Q: An exposed phenylalanine sits on a helix of this target, a bacterial Rrf2 family transcriptional regulator. How does the starting nanobody meet it and the surface around it?

The target is: MRFSRTTEHAIRVMVFLANNKDRRFSVNQLHQRLNIPYKYLGRLMGKLATAGFVEAVLGKQGGYQIKGKLTEIFLYQIIEVVEGLDDYDRCILGFSECNDNNPCSMHKFWIKHRQAIKQMLFSTSLADLTEDPNIRF

The starting nanobody is: QVQLVESGGGLVQAGGSLRLSCAASGITSSIYAMGWYRQAPGKERELVAGILIDDDFTYYADSVKGRFTISRDNAKNTVYLQMNSLKPEDTAVYYCAASLSRYGPPAYWGQGTQVTVSS

The predicted pose of the binder on its target:
């Protein structure tokens, strides 16, 4: 199980901005600091700003800055904004309507693990991810 | 157009239990998730527990996992927080919250109910 590239980039950007919460960064500065392709960052930062997780400030000294309380911004919200959470509710074998009442062959072996992943996404905040600023992101 | 009213708070000794209730009224068919948050004096509000209405998926903050249980009454648009093995660190104002989308942030908040755990 692995995050998509879009989700990886979004989490890394949000953690970076949270660790530097009093500063603004341009798309080019984020590209340089995080080694995320410039063309993906522009669209990504737009989505995050529209959703209210970052503030976009125009002009010469502008850029993007974290917005809101770090204890109230959760992984699931970030993922929903940038690509949606459908992949985390899917049947592991890709069947529609796969549940306890209509299971696939993998369902009973996978369901506890999928629920544990969702628990992590719903309960992990940016505050949790930035508790020790010396840990890489 | 959703109203949330919390009840069940109070004073309890450490190790005790309390059950909080949150009744939702108004256009409740638009609610996709409900949850509990808490705010201790001088601290930021933090997640306690949440529940998705459509599939009953529940989730908890690590600090309360195993001690608190969120549940709901489908017929009454009411969620409950059963709080067992209470500690002084659980002292806070507890807020009910409701989300109008499956994964969206809370859109409505209650006024809060005080929980005080004495040592």
């Amino acid at each position: 199980m692995r995050f998509s590239r879009t989700t990886e980039h979004a989490i890394r950007v949000m953690v970076f901005l949270a660790n530097n919460k009093d500063r603004r960064f341009s798309v080019n500065q984020l590209h340089q600091r995080l080694n995320i392709p410039y063309k993906y960052l522009g669209r990504l930062m737009g989505k995050l700003a529209t959703a209210g997780f970052v503030e976009a400030v125009l002009g010469k000294q502008g850029g993007y800055q974290i917005k809101g309380k770090l204890t109230e911004i959760f992984l699931y919200q970030i993922i929903e904004v940038v690509e949606g959470l459908d992949d985390y509710d899917r049947c592991i074998l890709g069947f529609s309507e796969c549940n306890d009442n209509n299971p696939c062959s993998m369902h009973k072996f996978w369901i506890k693990h999928r629920q544990a992943i969702k628990q992590m996404l719903f309960s992990t905040s940016l505050a949790d991810l930035t508790e020790d600023p010396n840990i890489r992101f | 157009q959703v109203q949330l009213v919390e009840s069940g708070g109070g004073l309890v000794q450490a190790g005790g239990s309390l059950r909080l209730s949150c009744a939702a009224s108004g256009i409740t068919s638009s609610i996709y998730a409900m949850g509990w948050y808490r705010q201790a004096p001088g601290k930021e509000r933090e997640l306690v527990a949440g529940i998705l209405i459509d599939d009953d998926f529940t989730y908890y903050a690590d600090s309360v996992k195993g001690r608190f249980t969120i549940s709901r009454d489908n017929a009454k648009n009411t969620v409950y927080l059963q709080m067992n093995s209470l500690k002084p660190e659980d002292t806070a104002v507890y807020y009910c919250a409701a989300s109008l989308s499956r994964y969206g942030p809370p859109a409505y908040w209650g006024q809060g109910t005080q929980v005080t755990v004495s040592s």

A: Every structure and every effect on binding described here is computed, not measured. Numbering runs sequentially along each chain, with no antibody scheme.

That phenylalanine is target F122, and the binder's CDR2 residues L52, F57 and Y59 gather around it, along with Y103 from CDR3. Nearby, binder D55 forms a salt bridge with target K118. The binder's framework also takes part: R45 pairs with target E72, L47 rests on target F74 and S123, and the backbone of Y60 hydrogen-bonds to target Q119.

Q: Call the best design so far the parent, and make each swap on it. What does F57→G do?

A: It is predicted to weaken binding greatly. In the parent, this CDR2 ring lies against target Q115, K118 and F122. Glycine has no side chain to cover that surface, and the candidate cannot be placed on the target with confidence, which suggests that the ring helps anchor the complex.

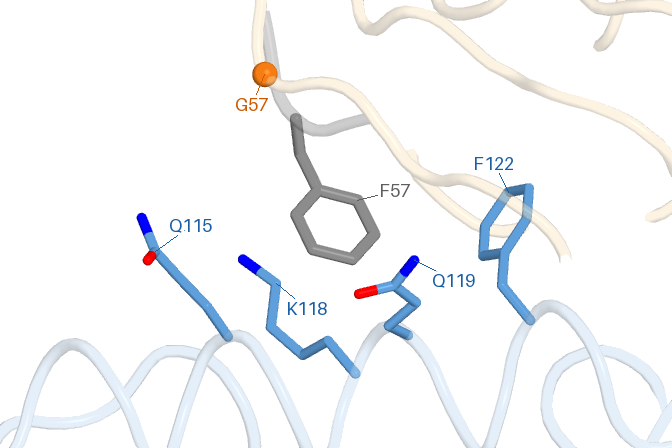
F57→G near target Q115, K118, Q119 and F122, with the old side chain in gray, the new residue in orange and target residues in blue. Dashes in these pictures mark polar contacts in a single prediction; the text counts only contacts that most of the models share.

Q: And F57→E?

A: This too is a far poorer predicted binder, with no reliable pose. Glutamate has some length, but a flexible, charged group is probably a poor substitute for a flat ring against target Q115 and F122, even with the positive K118 nearby.

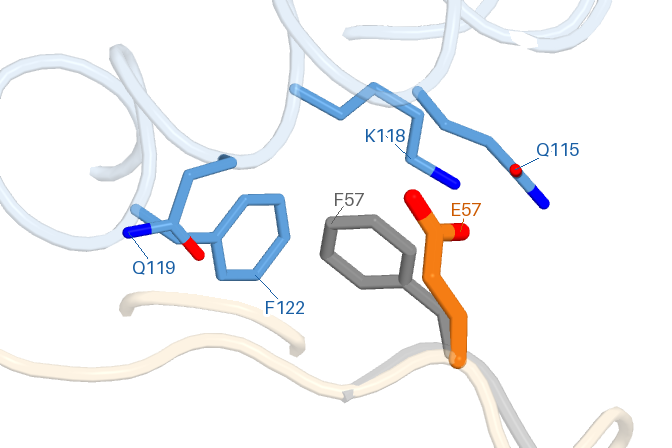
F57→E laid onto the earlier design's pose, with target Q115, K118, Q119 and F122.

Q: What about Y103→P, in CDR3?

A: The swap is predicted to be neutral, so the parent stays. The tyrosine contacts target Y76, E80, L85 and F122 and hydrogen-bonds to D89, whereas proline touches E80 and V81. Elsewhere, binder F57 loses target Q115, but binder Y32 gains target Y76, binder Y37 gains target F74, and the backbone of binder G104 bonds to target Q77. These gains may offset the losses.

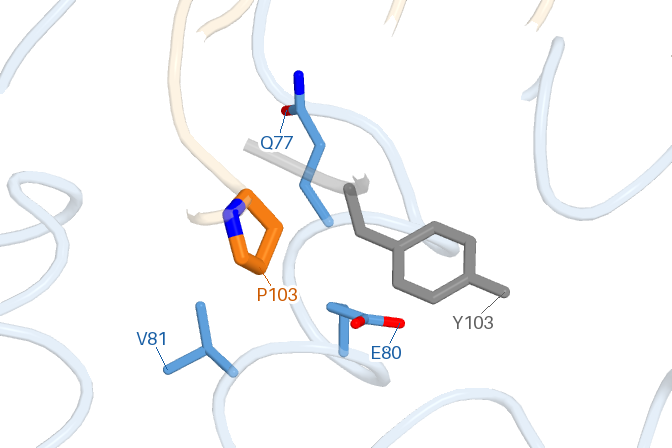
Y103→P, with the old binder laid onto the new pose, beside target Q77, E80 and V81.

Q: How does A33→T in CDR1 fare?

A: It outperforms the parent in silico by a wide margin and becomes the new parent. Alanine makes no steady target contact, and threonine only grazes target Y76, which hardly explains the gain. However, binder Y103 picks up target F53 and Q77, and the backbone of binder G104 bonds to Q77. The branched side chain may act indirectly, by changing how CDR3 sits.

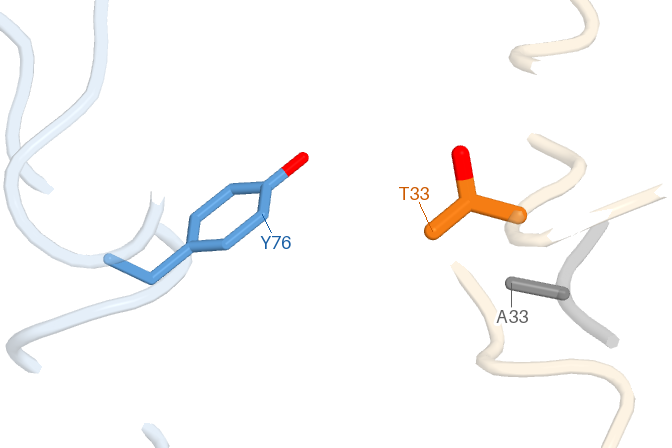
A33→T beside target Y76.

Q: With T33 in place, what does R102→P do?

A: It is predicted to be deleterious. This CDR3 arginine lies against target E80 and forms a salt bridge with it. Proline touches target Y76 and E80 but has no charge to offer, and neighbouring binder Y103 loses target A51, F53 and Q77. Both the missing charge and a more constrained loop could contribute.

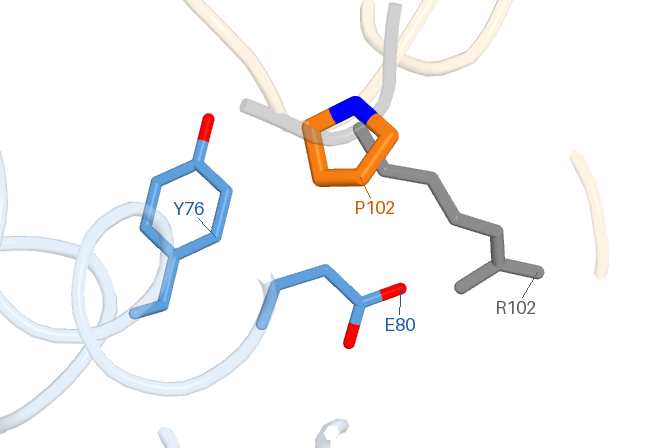
R102→P with target Y76 and E80.

Q: And Y103→F, which removes just a hydroxyl?

A: The candidate underperforms in silico. In this parent, the tyrosine meets target A51, F53, Q77, E80 and V81; phenylalanine keeps A51, E80 and V81 only. The hydroxyl may help seat the ring on this partly polar patch. Since proline is predicted to be neutral in the starting design, any preference for tyrosine seems to depend on how the loop sits.

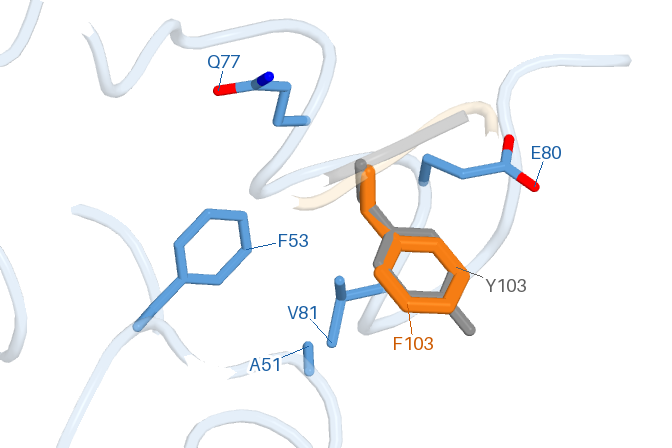
Y103→F among target A51, F53, Q77, E80 and V81.

Q: What does F57→E do in the parent carrying T33?

A: It is predicted to be strongly deleterious again. Here the ring rests on target K118, Q119 and F122, and with glutamate no dependable pose emerges. T33 apparently cannot make up for the lost packing.

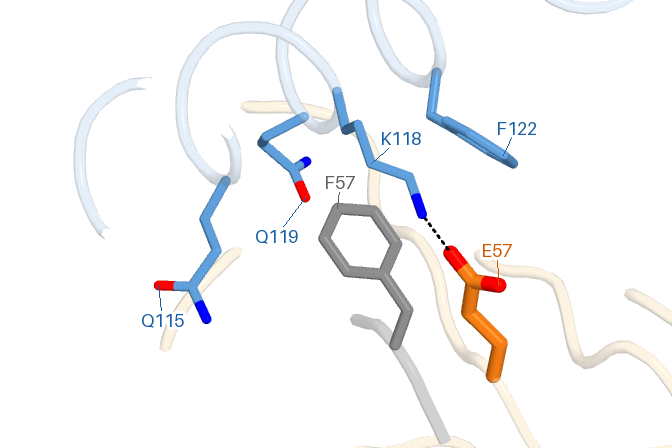
F57→E beside target Q115, K118, Q119 and F122.

Q: What happens with Y59→M, further along CDR2?

A: Predicted binding weakens sharply. The tyrosine leans on target F122, while the methionine candidate has no trustworthy placement. Methionine is hydrophobic, but its flexible chain probably cannot reproduce the fit of one ring against another.

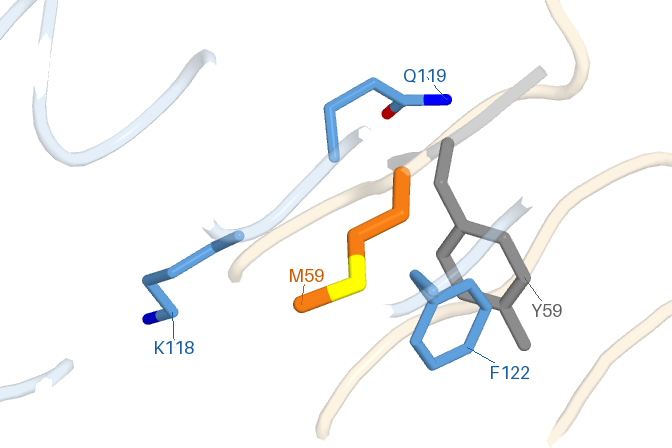
Y59→M with target K118, Q119 and F122.

Q: How about S99→R in CDR3?

A: It is predicted to strengthen binding and is carried forward. Serine has no lasting contact with the target, whereas arginine reaches the backbone of target E72 and donates a hydrogen bond. Binder Y32 also gains target Y76, though binder Y103 loses target E80. The benefit plausibly comes from reach, as no salt bridge to the new arginine appears.

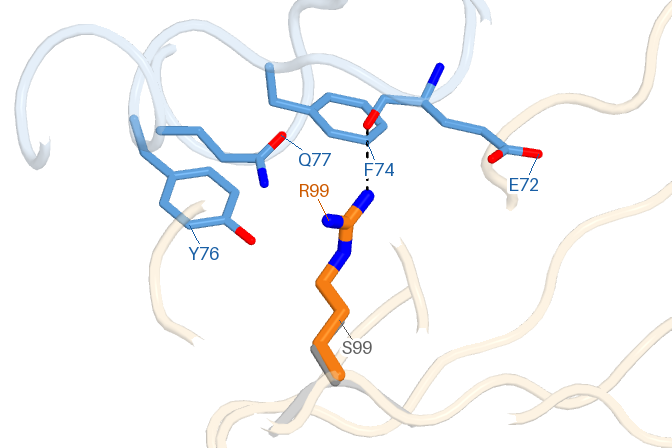
S99→R near target E72, F74, Y76 and Q77.

Q: And P106→V in the same loop?

A: This is a better predicted binder, so V106 joins T33 and R99 in the parent. Proline only brushes target E72 and valine has no steady contact, so direct contacts do not explain it. Binder E44 now meets target T71, and binder Y103 regains target E80. Perhaps removing proline's backbone constraint lets the interface settle.

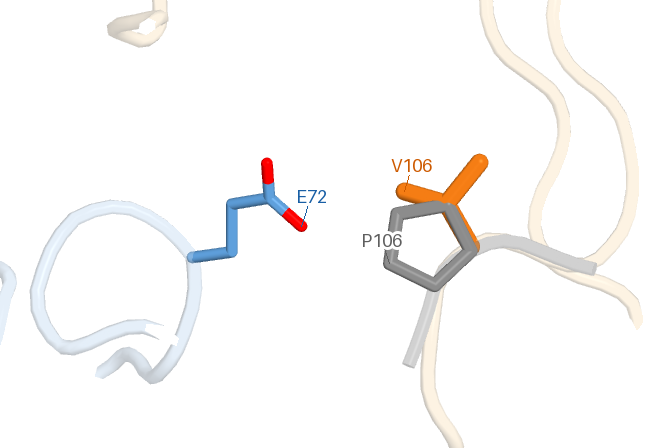
P106→V near target E72.

Q: What does L52→F do in CDR2?

A: It underperforms badly in silico. Leucine and phenylalanine both contact target F122, but the surroundings change. Binder F57 leaves target Q115 and Q119 for F122, and binder D55 loses its salt bridge with target K118. A new hydrogen bond from binder R99 to target Y76 does not compensate. The larger ring may crowd its neighbours out of position.

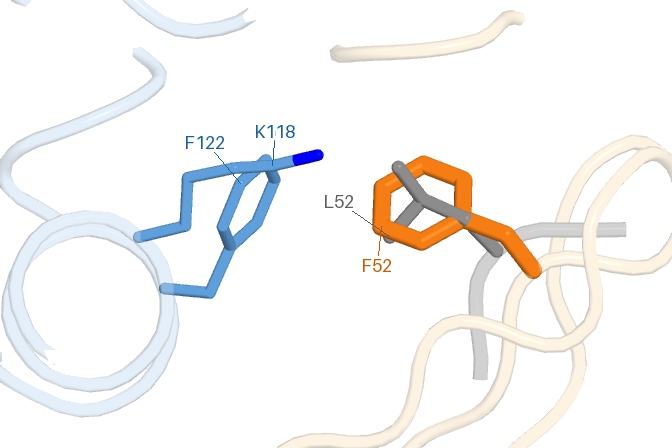
L52→F with target K118 and F122.

Q: What about adding a hydroxyl, with F57→Y?

A: That gives a poorer predicted binder. The parent's phenylalanine lies across target Q115, K118 and Q119. Tyrosine rests on K118 and F122 and hydrogen-bonds to the backbone of Q119, while the salt bridge from binder D55 to target K118 disappears. Accommodating the hydroxyl seems to cost more than its bond returns.

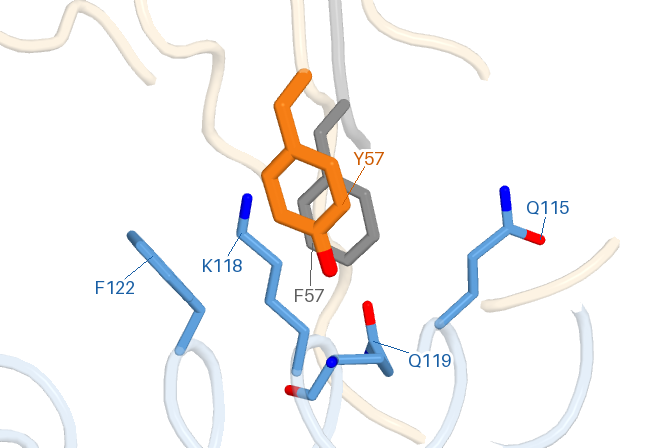
F57→Y against target Q115, K118, Q119 and F122.

Q: How does R102→Y compare with the parent?

A: It is predicted to weaken binding. Tyrosine contacts target E80 and V81 and bonds to Q77 through its own backbone, but the salt bridge with E80 is gone. Binder G104 gains a backbone-to-backbone bond with target A51, while binder Y103 loses its hold on target Q77 and E80. As with proline, the likely cost is a lost charge pair together with a disturbed neighbour.

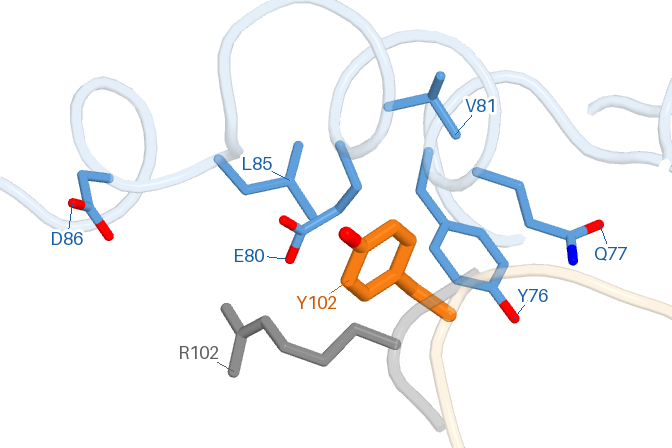
R102→Y among target Y76, Q77, E80, V81, L85 and D86.

Q: And Y59→M, now that the parent carries R99 and V106?

A: Once more it is a far poorer predicted binder. The ring contact with target F122 is removed, and the candidate has no convincing pose. The changes in CDR3 do not appear to lessen the reliance on this tyrosine.

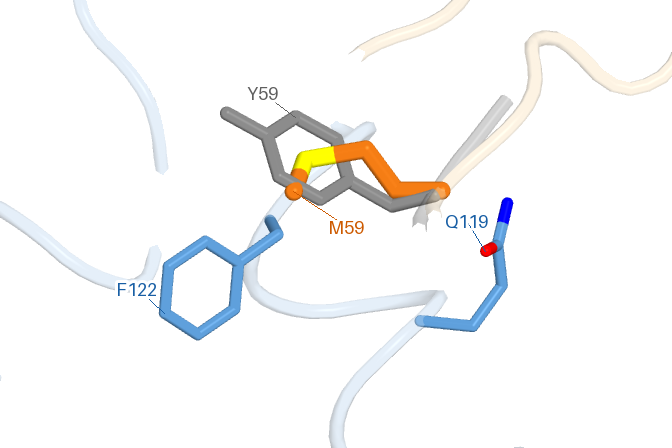
Y59→M beside target Q119 and F122.

Q: What comes of L52→P?

A: The swap is predicted to be highly deleterious. Leucine's contact with target F122 vanishes, and proline makes no steady contact in its place. Binder F57 picks up F122, but binder R102 loses its packing against target E80, and binder Y103 loses target A51. Taken with the phenylalanine result, this suggests that leucine's size and shape suit the space; proline may also distort the backbone.

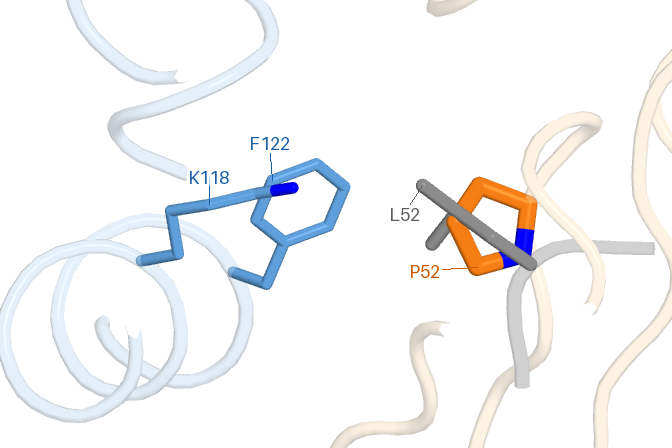
L52→P near target K118 and F122.

Q: How does F57→L fare?

A: It is predicted to weaken binding severely. The parent's ring spans target Q115, K118 and Q119, but with leucine the binder's position on the target becomes uncertain. Hydrophobicity alone seems insufficient. Together with the glycine, glutamate and tyrosine results, this points to a preference for a broad, flat, nonpolar ring against those long target side chains.

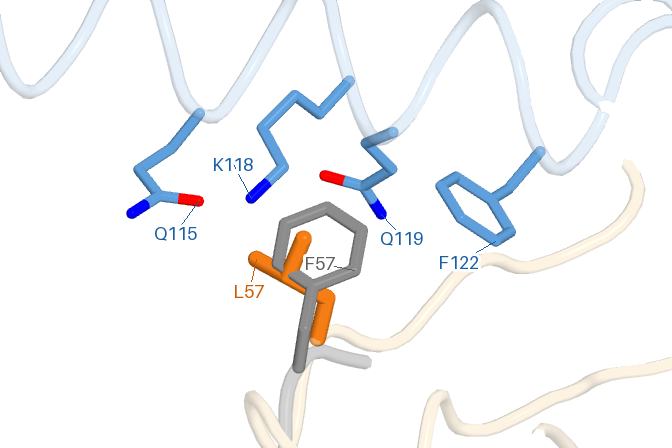
F57→L with target Q115, K118, Q119 and F122.

Q: And G104→Y in CDR3?

A: It underperforms the parent in silico. Glycine's backbone hydrogen-bonds to target Q77, whereas tyrosine loses that bond and only skims target A51 and Q77. Having no side chain probably lets the loop approach closely enough to make the bond.

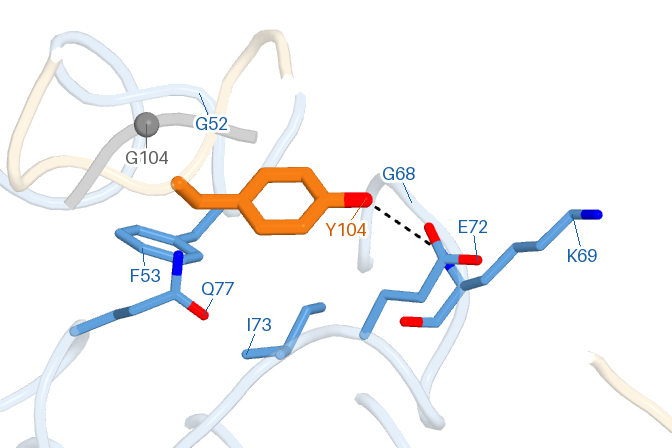
G104→Y with target G52, F53, K69, E72 and Q77 among the surrounding residues.

Q: Which candidate is best overall?

A: The one carrying A33→T, S99→R and P106→V. It is a far better predicted binder than the starting nanobody, and its interface is modelled with confidence.

Its sequence is: QVQLVESGGGLVQAGGSLRLSCAASGITSSIYTMGWYRQAPGKERELVAGILIDDDFTYYADSVKGRFTISRDNAKNTVYLQMNSLKPEDTAVYYCAARLSRYGPVAYWGQGTQVTVSS

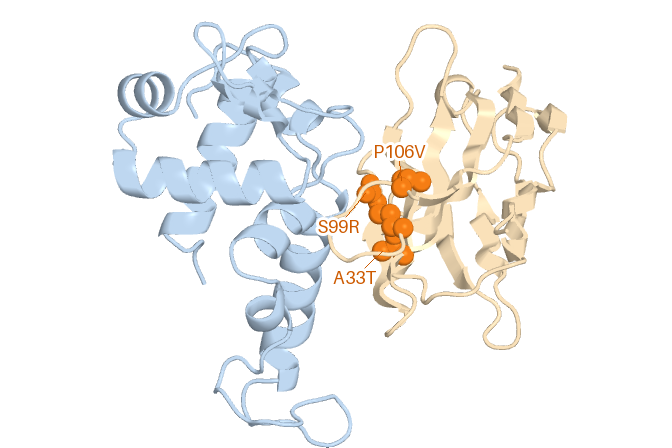
The whole final complex, with the target in pale blue, the binder in pale orange and side chains that differ from the start as orange spheres.

Q: What does this target want from a binder?

A: Along the target helix bearing Q115, K118, Q119 and F122, the predictions favor closely fitted hydrophobic side chains from CDR2: leucine at 52, phenylalanine at 57 and tyrosine at 59, with binder D55 paired to target K118.

Around target A51, Q77, E80 and V81, they favor a CDR3 with arginine at 102 for the salt bridge, tyrosine at 103 for packing and glycine at 104 for a backbone hydrogen bond. Near target T71, E72 and F74, the binder's framework residues Y37, E44, R45, L47 and W109 supply contacts, though no swap tests them, and a long donor at binder position 99 reaches the target backbone. Binder T33 and V106 are favored despite little direct contact, perhaps because they shape the loops.

The predictions argue against removing the binder's rings at 57 and 59, putting a bulkier ring or proline at 52, giving up the charge at 102, or adding a large side chain at 104. Even an extra hydroxyl at 57 is disfavored, so a new contact is worth judging by what it displaces.